# A nanobody against an Arthrobacter DUF6966 protein

The starting design is a 113-residue nanobody (VHH) with no well-defined position on its target, a DUF6966 domain-containing protein from an unclassified Arthrobacter. The target sequence may represent just one domain of that protein. All structures and binding effects here are model predictions, and experiments could show something different.

Target: MEILSPAAEVSALNIQQPVEEIRDEILSAAAAVRAAARLENDEWRSGVAARIEELFAGVTEAGDLRERAADCLGLYGGMGSFSDVGTELMSDAVSKLRVPLVRARAFEAE

Starting design: DVQLVESGGGLVQPGGSLRLSCAASESNFGLHFFAWYRQGPGEQRELVAVITTSGGARYADSVKGRFTISRDNAKNMVYLLMSNLRPEDTAVYYCNRFVGGPWGQGTQVTVSS

Backbone model:
């Protein structure tokens, strides 16, 4: 059997996204929310996006990725205010951030 | 987190009021958003209220109109004034930076007749 481990197999075949790739997608999407929020003088979303960037900076462990993503996904339920429709630019940025957060929470590595 | 200490919980009757306090020793307190979260028996932790650096507040629908979050930047304190409490408000309440962890012990609020 030539398969070493899930992480090694992913690297060799470039099929699976490691912790750092999902983290970087979150960081990029959060930066887009931050930029949109600054253009619109939206202190709320600017502050939230900056905090998300801080939370994921330097994350290398699957457990941290999952836990921090779970914390952030609370933004999209219960309160309703973070994902409320605003401008098209902001609505798009907030929706795109949810995608890698969901993937991060569901990341299967233990 | 040792930096954020919750207090002020207790046993209260339905319709009663409590004020929770959160003491922070963080040097950049005024630059951060803060939040109260709660976790009821057998439930996941949920966001209750958030306060921005400028003092703007947002609330979960379940507590809107009954709870008030506030901050005192001079004292590095965050507060949650809970009014018209209901049995479903029974939970351990946590204070933290918004959004965040790590999580401390919290403070227990029990609403029971």
């Amino acid at each position: 059997m030539e398969i070493l481990s899930p992480a090694a197999e992913v690297s060799a075949l470039n099929i699976q996204q490691p912790v750092e790739e999902i983290r970087d997608e979150i960081l990029s999407a959060a930066a887009a929310v931050r930029a949109a929020a600054r253009l619109e003088n939206d202190e709320w979303r600017s502050g939230v996006a900056a905090r998300i960037e801080e939370l994921f900076a330097g994350v290398t462990e699957a457990g941290d990725l999952r836990e921090r993503a779970a914390d952030c996904l609370g933004l999209y339920g219960g309160m309703g205010s973070f994902s409320d429709v605003g401008t098209e630019l902001m609505s798009d940025a907030v929706s795109k951030l949810r995608v890698p957060l969901v993937r991060a929470r569901a990341f299967e590595a233990e | 987190d040792v930096q954020l200490v919750e207090s002020g919980g207790g046993l209260v009757q339905p319709g009663g009021s409590l004020r929770l306090s959160c003491a922070a020793s963080e040097s950049n307190f005024g630059l951060h958003f803060f939040a109260w979260y709660r976790q009821g028996p057998g439930e996941q932790r949920e966001l209750v209220a958030v306060i921005t650096t400028s003092g703007g507040a947002r609330y979960a629908d379940s507590v809107k109109g009954r709870f008030t979050i506030s901050r005192d930047n001079a004292k590095n304190m965050v507060y949650l004034l809970m009014s018209n409490l209901r049995p479903e408000d029974t939970a351990v309440y946590y204070c933290n930076r918004f959004v965040g962890g790590p999580w401390g012990q919290g403070t227990q609020v029990t609403v029971s007749s």

Residues are numbered sequentially along each chain, without an antibody numbering scheme. Each round makes substitutions in the parent, meaning the best design so far, and is judged against it.

## CDR1 and its neighbouring loops

Round 1 changes Asn28 to Asp in CDR1, and predicted affinity is essentially unchanged. The substitution adds a negative charge while keeping nearly the same shape. Asp28 makes no consistent contact with the target, so the charge has no apparent partner. The starting design remains the parent.

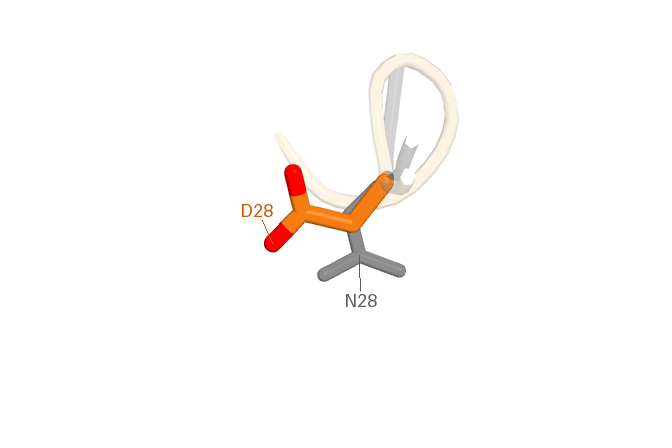
Asn28 to Asp, with no target residue near enough to draw; in the close-ups the old side chain is gray, the new one orange and target residues blue. Dashes in these pictures mark polar contacts in a single prediction; the text counts only contacts that most of the models share.

Round 2 combines Phe33 to Met in CDR1 with Gly101 to Arg in CDR3. The variant is predicted to bind worse. A flexible chain replaces an aromatic ring, and a long cation replaces the smallest residue. Neither parent nor variant has a reliable placement, so contacts cannot explain the loss, and both substitutions are dropped.

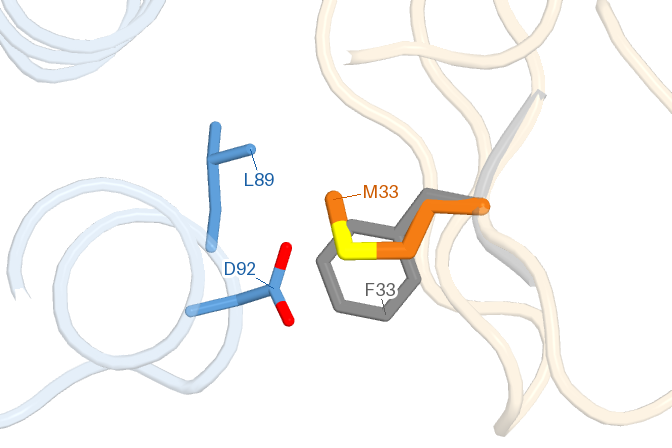
Phe33 to Met, with the parent overlaid on the variant's pose and the target's Leu89 and Asp92 drawn.

## CDR2 and the base of CDR3

In round 3, Val50 to Tyr and Thr52 to Lys, both in CDR2, give lower predicted affinity. Two compact, branched side chains become much larger ones, and the nanobody's position stays uncertain. The loss cannot be assigned to either substitution, and neither is kept.

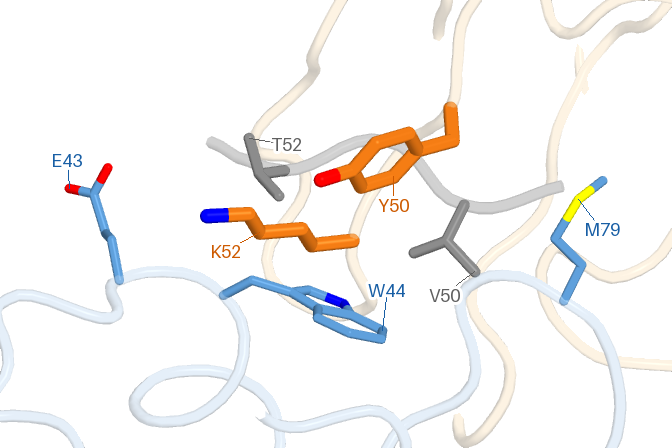
Val50 to Tyr and Thr52 to Lys, shown with the target's Glu43, Trp44 and Met79.

Round 4 tries Thr52 to Tyr alone, and the variant is predicted to bind worse. Tyrosine retains a hydroxyl but carries it much farther from the backbone, on a bulky ring. There is still no dependable pose from which to read a cause, and Thr52 stays.

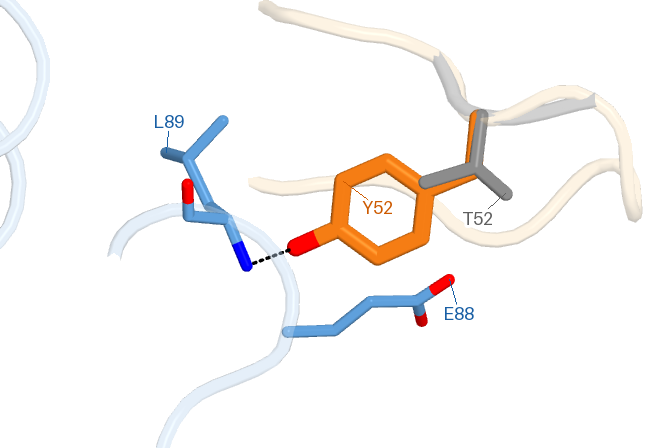
Thr52 to Tyr, with the parent superimposed on the variant's pose beside the target's Glu88 and Leu89.

Round 5 pairs Thr53 to Val in CDR2 with Phe98 to Leu in CDR3, and the modelled interface improves. The nanobody now takes up a defined position. Leu98 rests against the target's Trp44, Val48 and Arg51, a helical surface whose ring and aliphatic carbons suit a nonpolar side chain. Val53 only grazes the target's Glu43. The contacts make Leu98 the more obvious contributor, but the substitutions are not tested separately. Both enter the new parent.

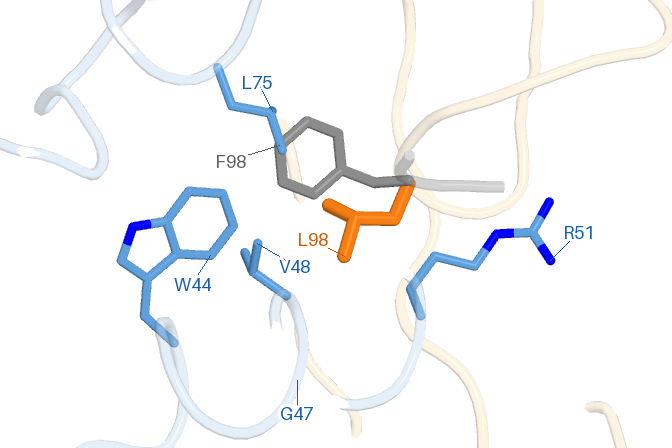
Phe98 to Leu, shown with the target's Trp44, Gly47, Val48, Arg51 and Leu75.

## Around the target's Trp44

Round 6 changes Arg58 to Met in CDR2. Predicted affinity is lower. In the parent, Arg58 lies against the target's Trp44 and close to the like charge of its Arg45. Methionine removes that charge, yet the pose becomes uncertain. Arginine's flat, polar end group may offer something here that a flexible nonpolar chain lacks. Arg58 is retained.

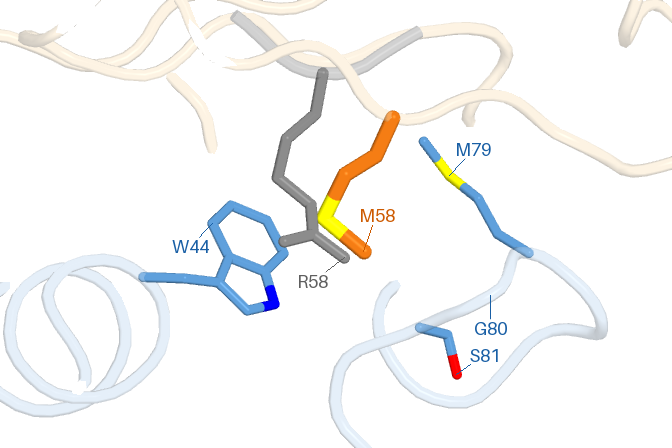
Arg58 to Met, near the target's Trp44, Met79, Gly80 and Ser81.

With Phe33 to Glu in CDR1, round 7, the modelled interface deteriorates sharply. The parent's Phe33 covers the target's Glu43, Trp44 and Gly47, where the absence of a side chain on glycine lets a ring approach the helix closely. The variant has no reliable pose. Glutamate probably gives up that packing while bringing a negative charge near Glu43, and it is discarded.

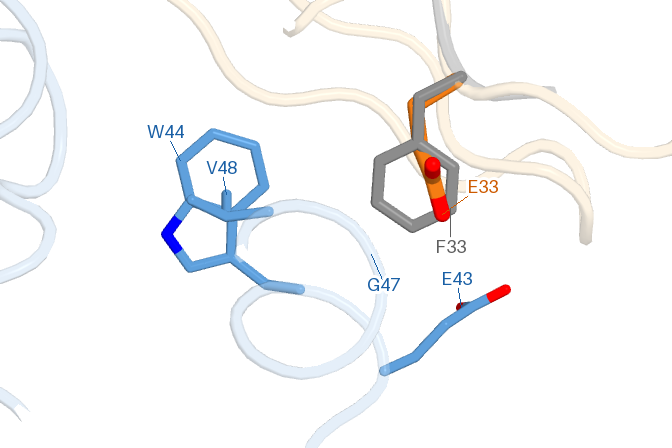
Phe33 to Glu, with the variant overlaid on the parent's pose and the target's Glu43, Trp44, Gly47 and Val48 drawn.

## CDR3 and the target's Arg51

Round 8 changes Val99 to Leu in CDR3, and predicted affinity is higher. Val99 contacts the target's Arg51, Asp71, Cys72 and Leu75, and its backbone hydrogen-bonds to Arg51. Leucine keeps the packing and also reaches the target's Ile52 and Leu55, which suggests that it better fills a largely hydrophobic hollow between helices.

The surroundings adjust too. The binder's Arg97 and residue 99 lose their backbone hydrogen bonds to Arg51, while Leu98 gains one and stops packing against that residue. The binder's Arg58 is also no longer close to the target's Arg45. Leu99 is carried forward.

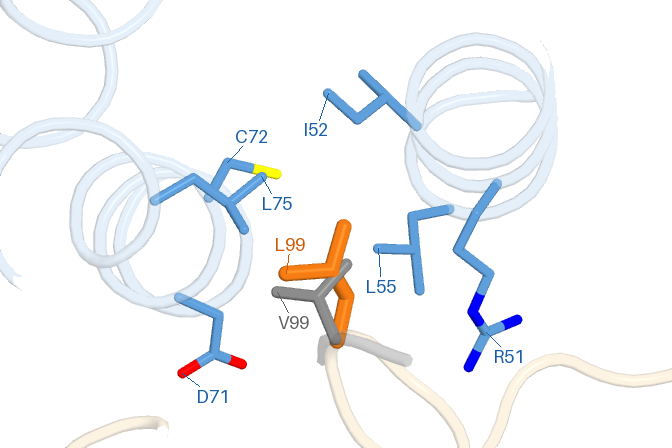
Val99 to Leu, among the target's Arg51, Ile52, Leu55, Asp71, Cys72 and Leu75.

Round 9 swaps Leu98 to Ile in CDR3, and the modelled interface deteriorates. Isoleucine preserves the backbone hydrogen bond to the target's Arg51 and adds packing against it, so the contacts do not account for the result. Branching next to the backbone may suit this loop less well. The parent keeps Leu98.

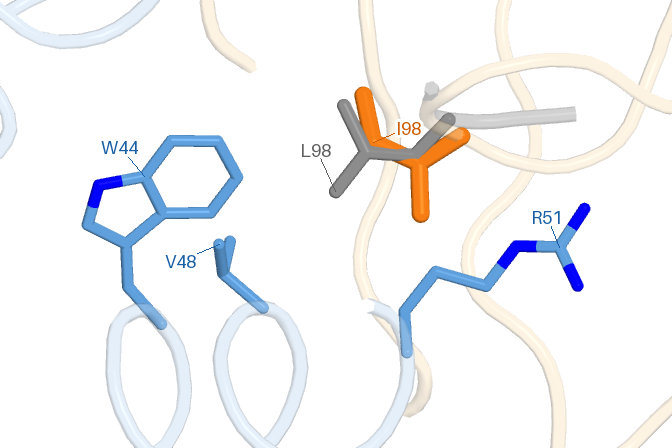
Leu98 to Ile, beside the target's Trp44, Val48 and Arg51.

## The CDR2 face and the CDR3 turn

Round 10 makes Val50 to Phe in CDR2. This variant is predicted to bind much worse. Valine sits against the target's Trp44 and Met79, and phenylalanine touches both as well as Val48. However, the binder's Thr52 loses its hydrogen bond to the target's Glu43. The ring plausibly crowds the site and disturbs this nearby polar contact, so Val50 stays.

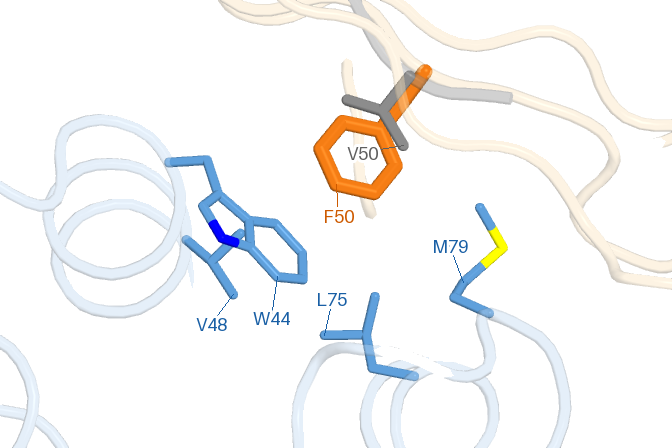
Val50 to Phe, shown with the target's Trp44, Val48, Leu75 and Met79.

In round 11, Gly100 to Glu in CDR3 leaves predicted affinity far lower. The glycine backbone hydrogen-bonds to the target's Arg51. Glutamate replaces that bond with a salt bridge to the same arginine, while the binder's Leu99 loses contact with the target's Leu75. The charge pairing apparently fails to make up for a disturbed loop, and the substitution is dropped.

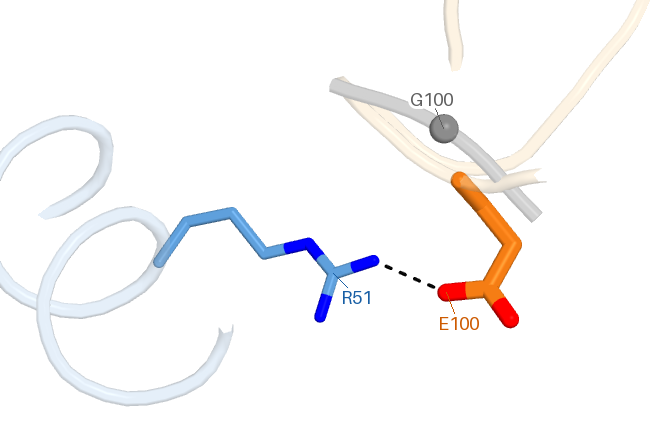
Gly100 to Glu, next to the target's Arg51.

Round 12 changes Thr52 to Arg in CDR2, and the modelled interface deteriorates severely. Threonine both touches and hydrogen-bonds to the target's Glu43. Although arginine complements that residue's charge, the variant loses its defined position. Together with the earlier tyrosine and lysine variants, this suggests that large side chains fit poorly here. Thr52 remains.

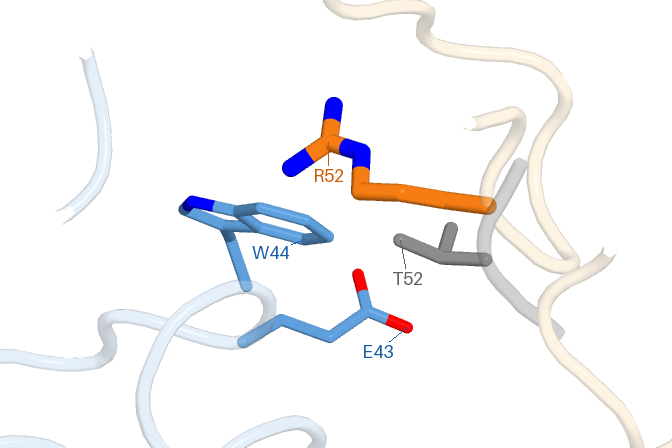
Thr52 to Arg, near the target's Glu43 and Trp44.

Round 13 combines Thr52 to Asn and Ser54 to Phe in CDR2, and predicted affinity is lower. Asn52 still hydrogen-bonds to the target's Glu43 but lacks threonine's packing. Ser54 bonds to Glu43 through both its backbone and its hydroxyl, whereas Phe54 merely rests against it. Fewer donors around the carboxylate could explain the loss, though neither substitution is isolated. Both are left behind.

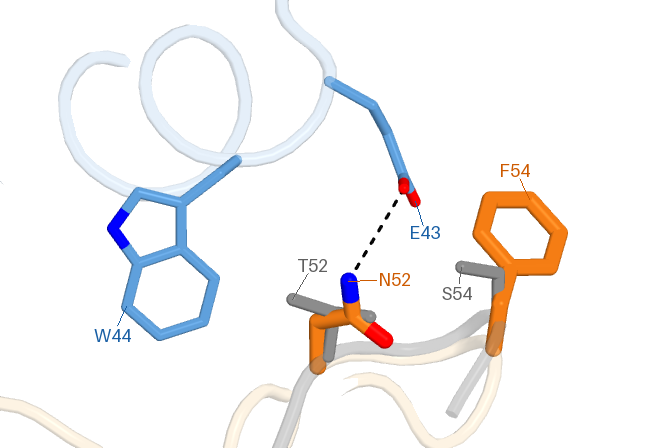
Thr52 to Asn and Ser54 to Phe, beside the target's Glu43 and Trp44.

Round 14 tries Gly100 to Leu in CDR3. The design is predicted to bind far worse. The backbone hydrogen bond to the target's Arg51 disappears, and leucine only brushes that residue. Since charged and nonpolar replacements both lose this bond, the loop probably depends on glycine's small size or backbone freedom. Gly100 is kept.

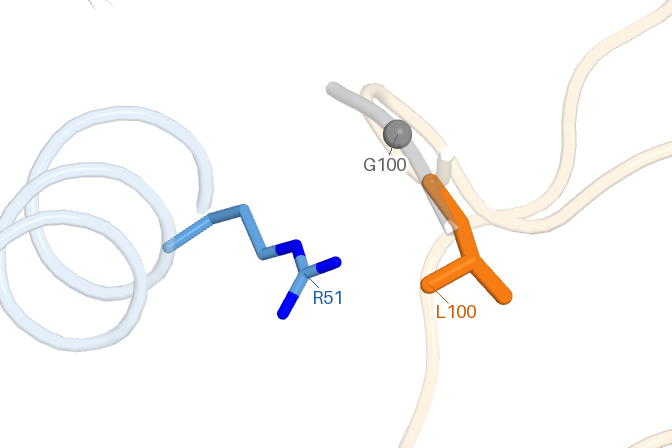
Gly100 to Leu, shown with the target's Arg51.

## The target's Met79 loop and adjoining helices

Round 15 changes Arg58 to His in CDR2, and the design is predicted to bind better. Histidine maintains the contact with the target's Trp44. Nearby, the binder's framework residue Asp61 gains a backbone-to-backbone hydrogen bond with the target's Gly78 and another hydrogen bond to the backbone of Gly80.

Removing the charge is unlikely to be the whole explanation, since methionine does that too in round 6, albeit in an earlier parent. A shorter side chain that is still flat and polar may let the framework settle against the target loop. His58 joins the parent.

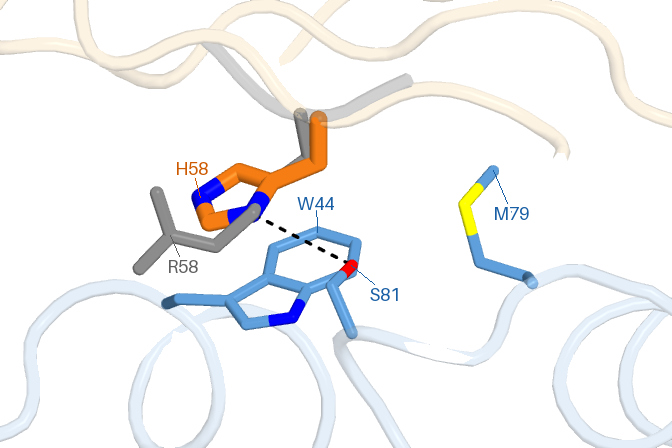
Arg58 to His, with the target's Trp44, Met79 and Ser81.

Round 16 pairs Tyr59 to Met in CDR2 with Leu99 to Phe in CDR3, and predicted affinity is higher. Both tyrosine and methionine at position 59 make only glancing contact with the target's Met79. Phe99 keeps leucine's contacts with the target's Leu55, Cys72 and Leu75, adds Asp71 and forms a backbone hydrogen bond to Arg51, but no longer packs against Arg51 or Ile52.

Elsewhere, the binder's Thr52 gains contact with the target's Trp44, while Arg97 and Leu98 lose their packing against the target's Arg51 and Val48, respectively. The ring may fill the hollow well, but its effect cannot be separated from that of Met59. Both substitutions are kept.

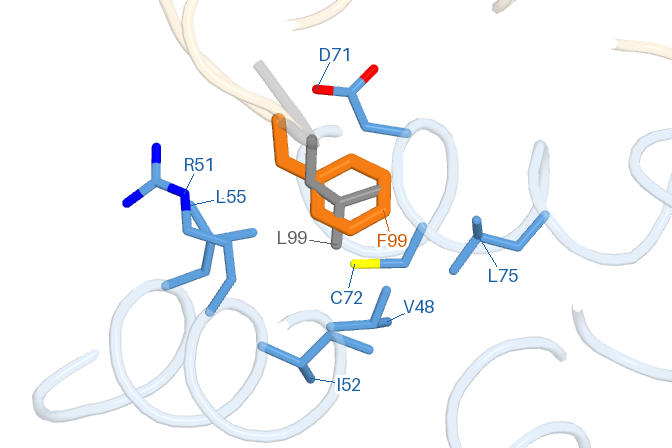
Leu99 to Phe, surrounded by the target's Val48, Arg51, Ile52, Leu55, Asp71, Cys72 and Leu75.

## The assembled interface

The round 16 design is the best overall, with a confidently modelled interface and much higher predicted affinity than the starting design. It carries Thr53 to Val, Arg58 to His, Tyr59 to Met, Phe98 to Leu and Val99 to Phe.

Final design: DVQLVESGGGLVQPGGSLRLSCAASESNFGLHFFAWYRQGPGEQRELVAVITVSGGAHMADSVKGRFTISRDNAKNMVYLLMSNLRPEDTAVYYCNRLFGGPWGQGTQVTVSS

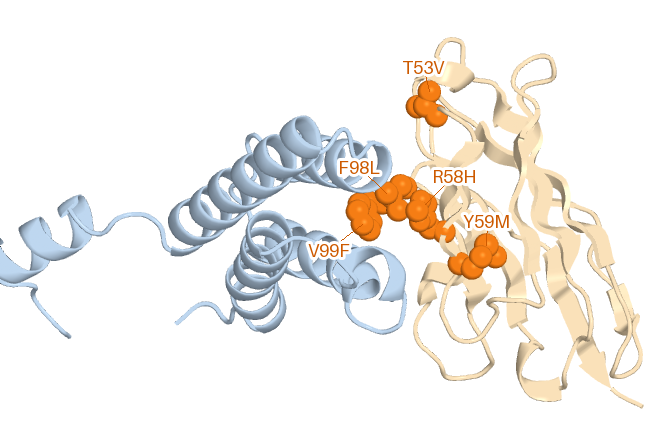
The whole final complex, with the target pale blue, the binder pale orange and side chains that differ from the start as orange spheres.

## What the predictions favor on this target

The predictions favor nonpolar cover for the target's Trp44, supplied by the binder's aromatic Phe33 and compact Val50. The target's Glu43 suits small hydrogen-bond donors, namely the binder's Thr52 and Ser54 and the backbone of Val53. Position 58 does best with a short, polar ring: His58 contacts the target's Trp44 and, in the final model, hydrogen-bonds to its Ser81. In the framework, Leu47 rests on the target's Met79, and Asp61 bonds to the backbone on either side of it.

In CDR3, the models favor a sizeable hydrophobic residue at position 99, facing the target's Leu55, Cys72 and Leu75. The backbones of Leu98 and Phe99 engage the target's Arg51, with glycine preferred at position 100. The binder's Arg97 forms a salt bridge with the target's Glu54, although it also lies near the like charge of Arg51.

The predictions argue against an acid at binder position 33, bulk at 50 or 52, methionine at 58, isoleucine at 98 and replacing Gly100. On this surface, an added contact or a complementary charge appears to be a poor trade when it disturbs the hydrogen bonds to Glu43 or Arg51.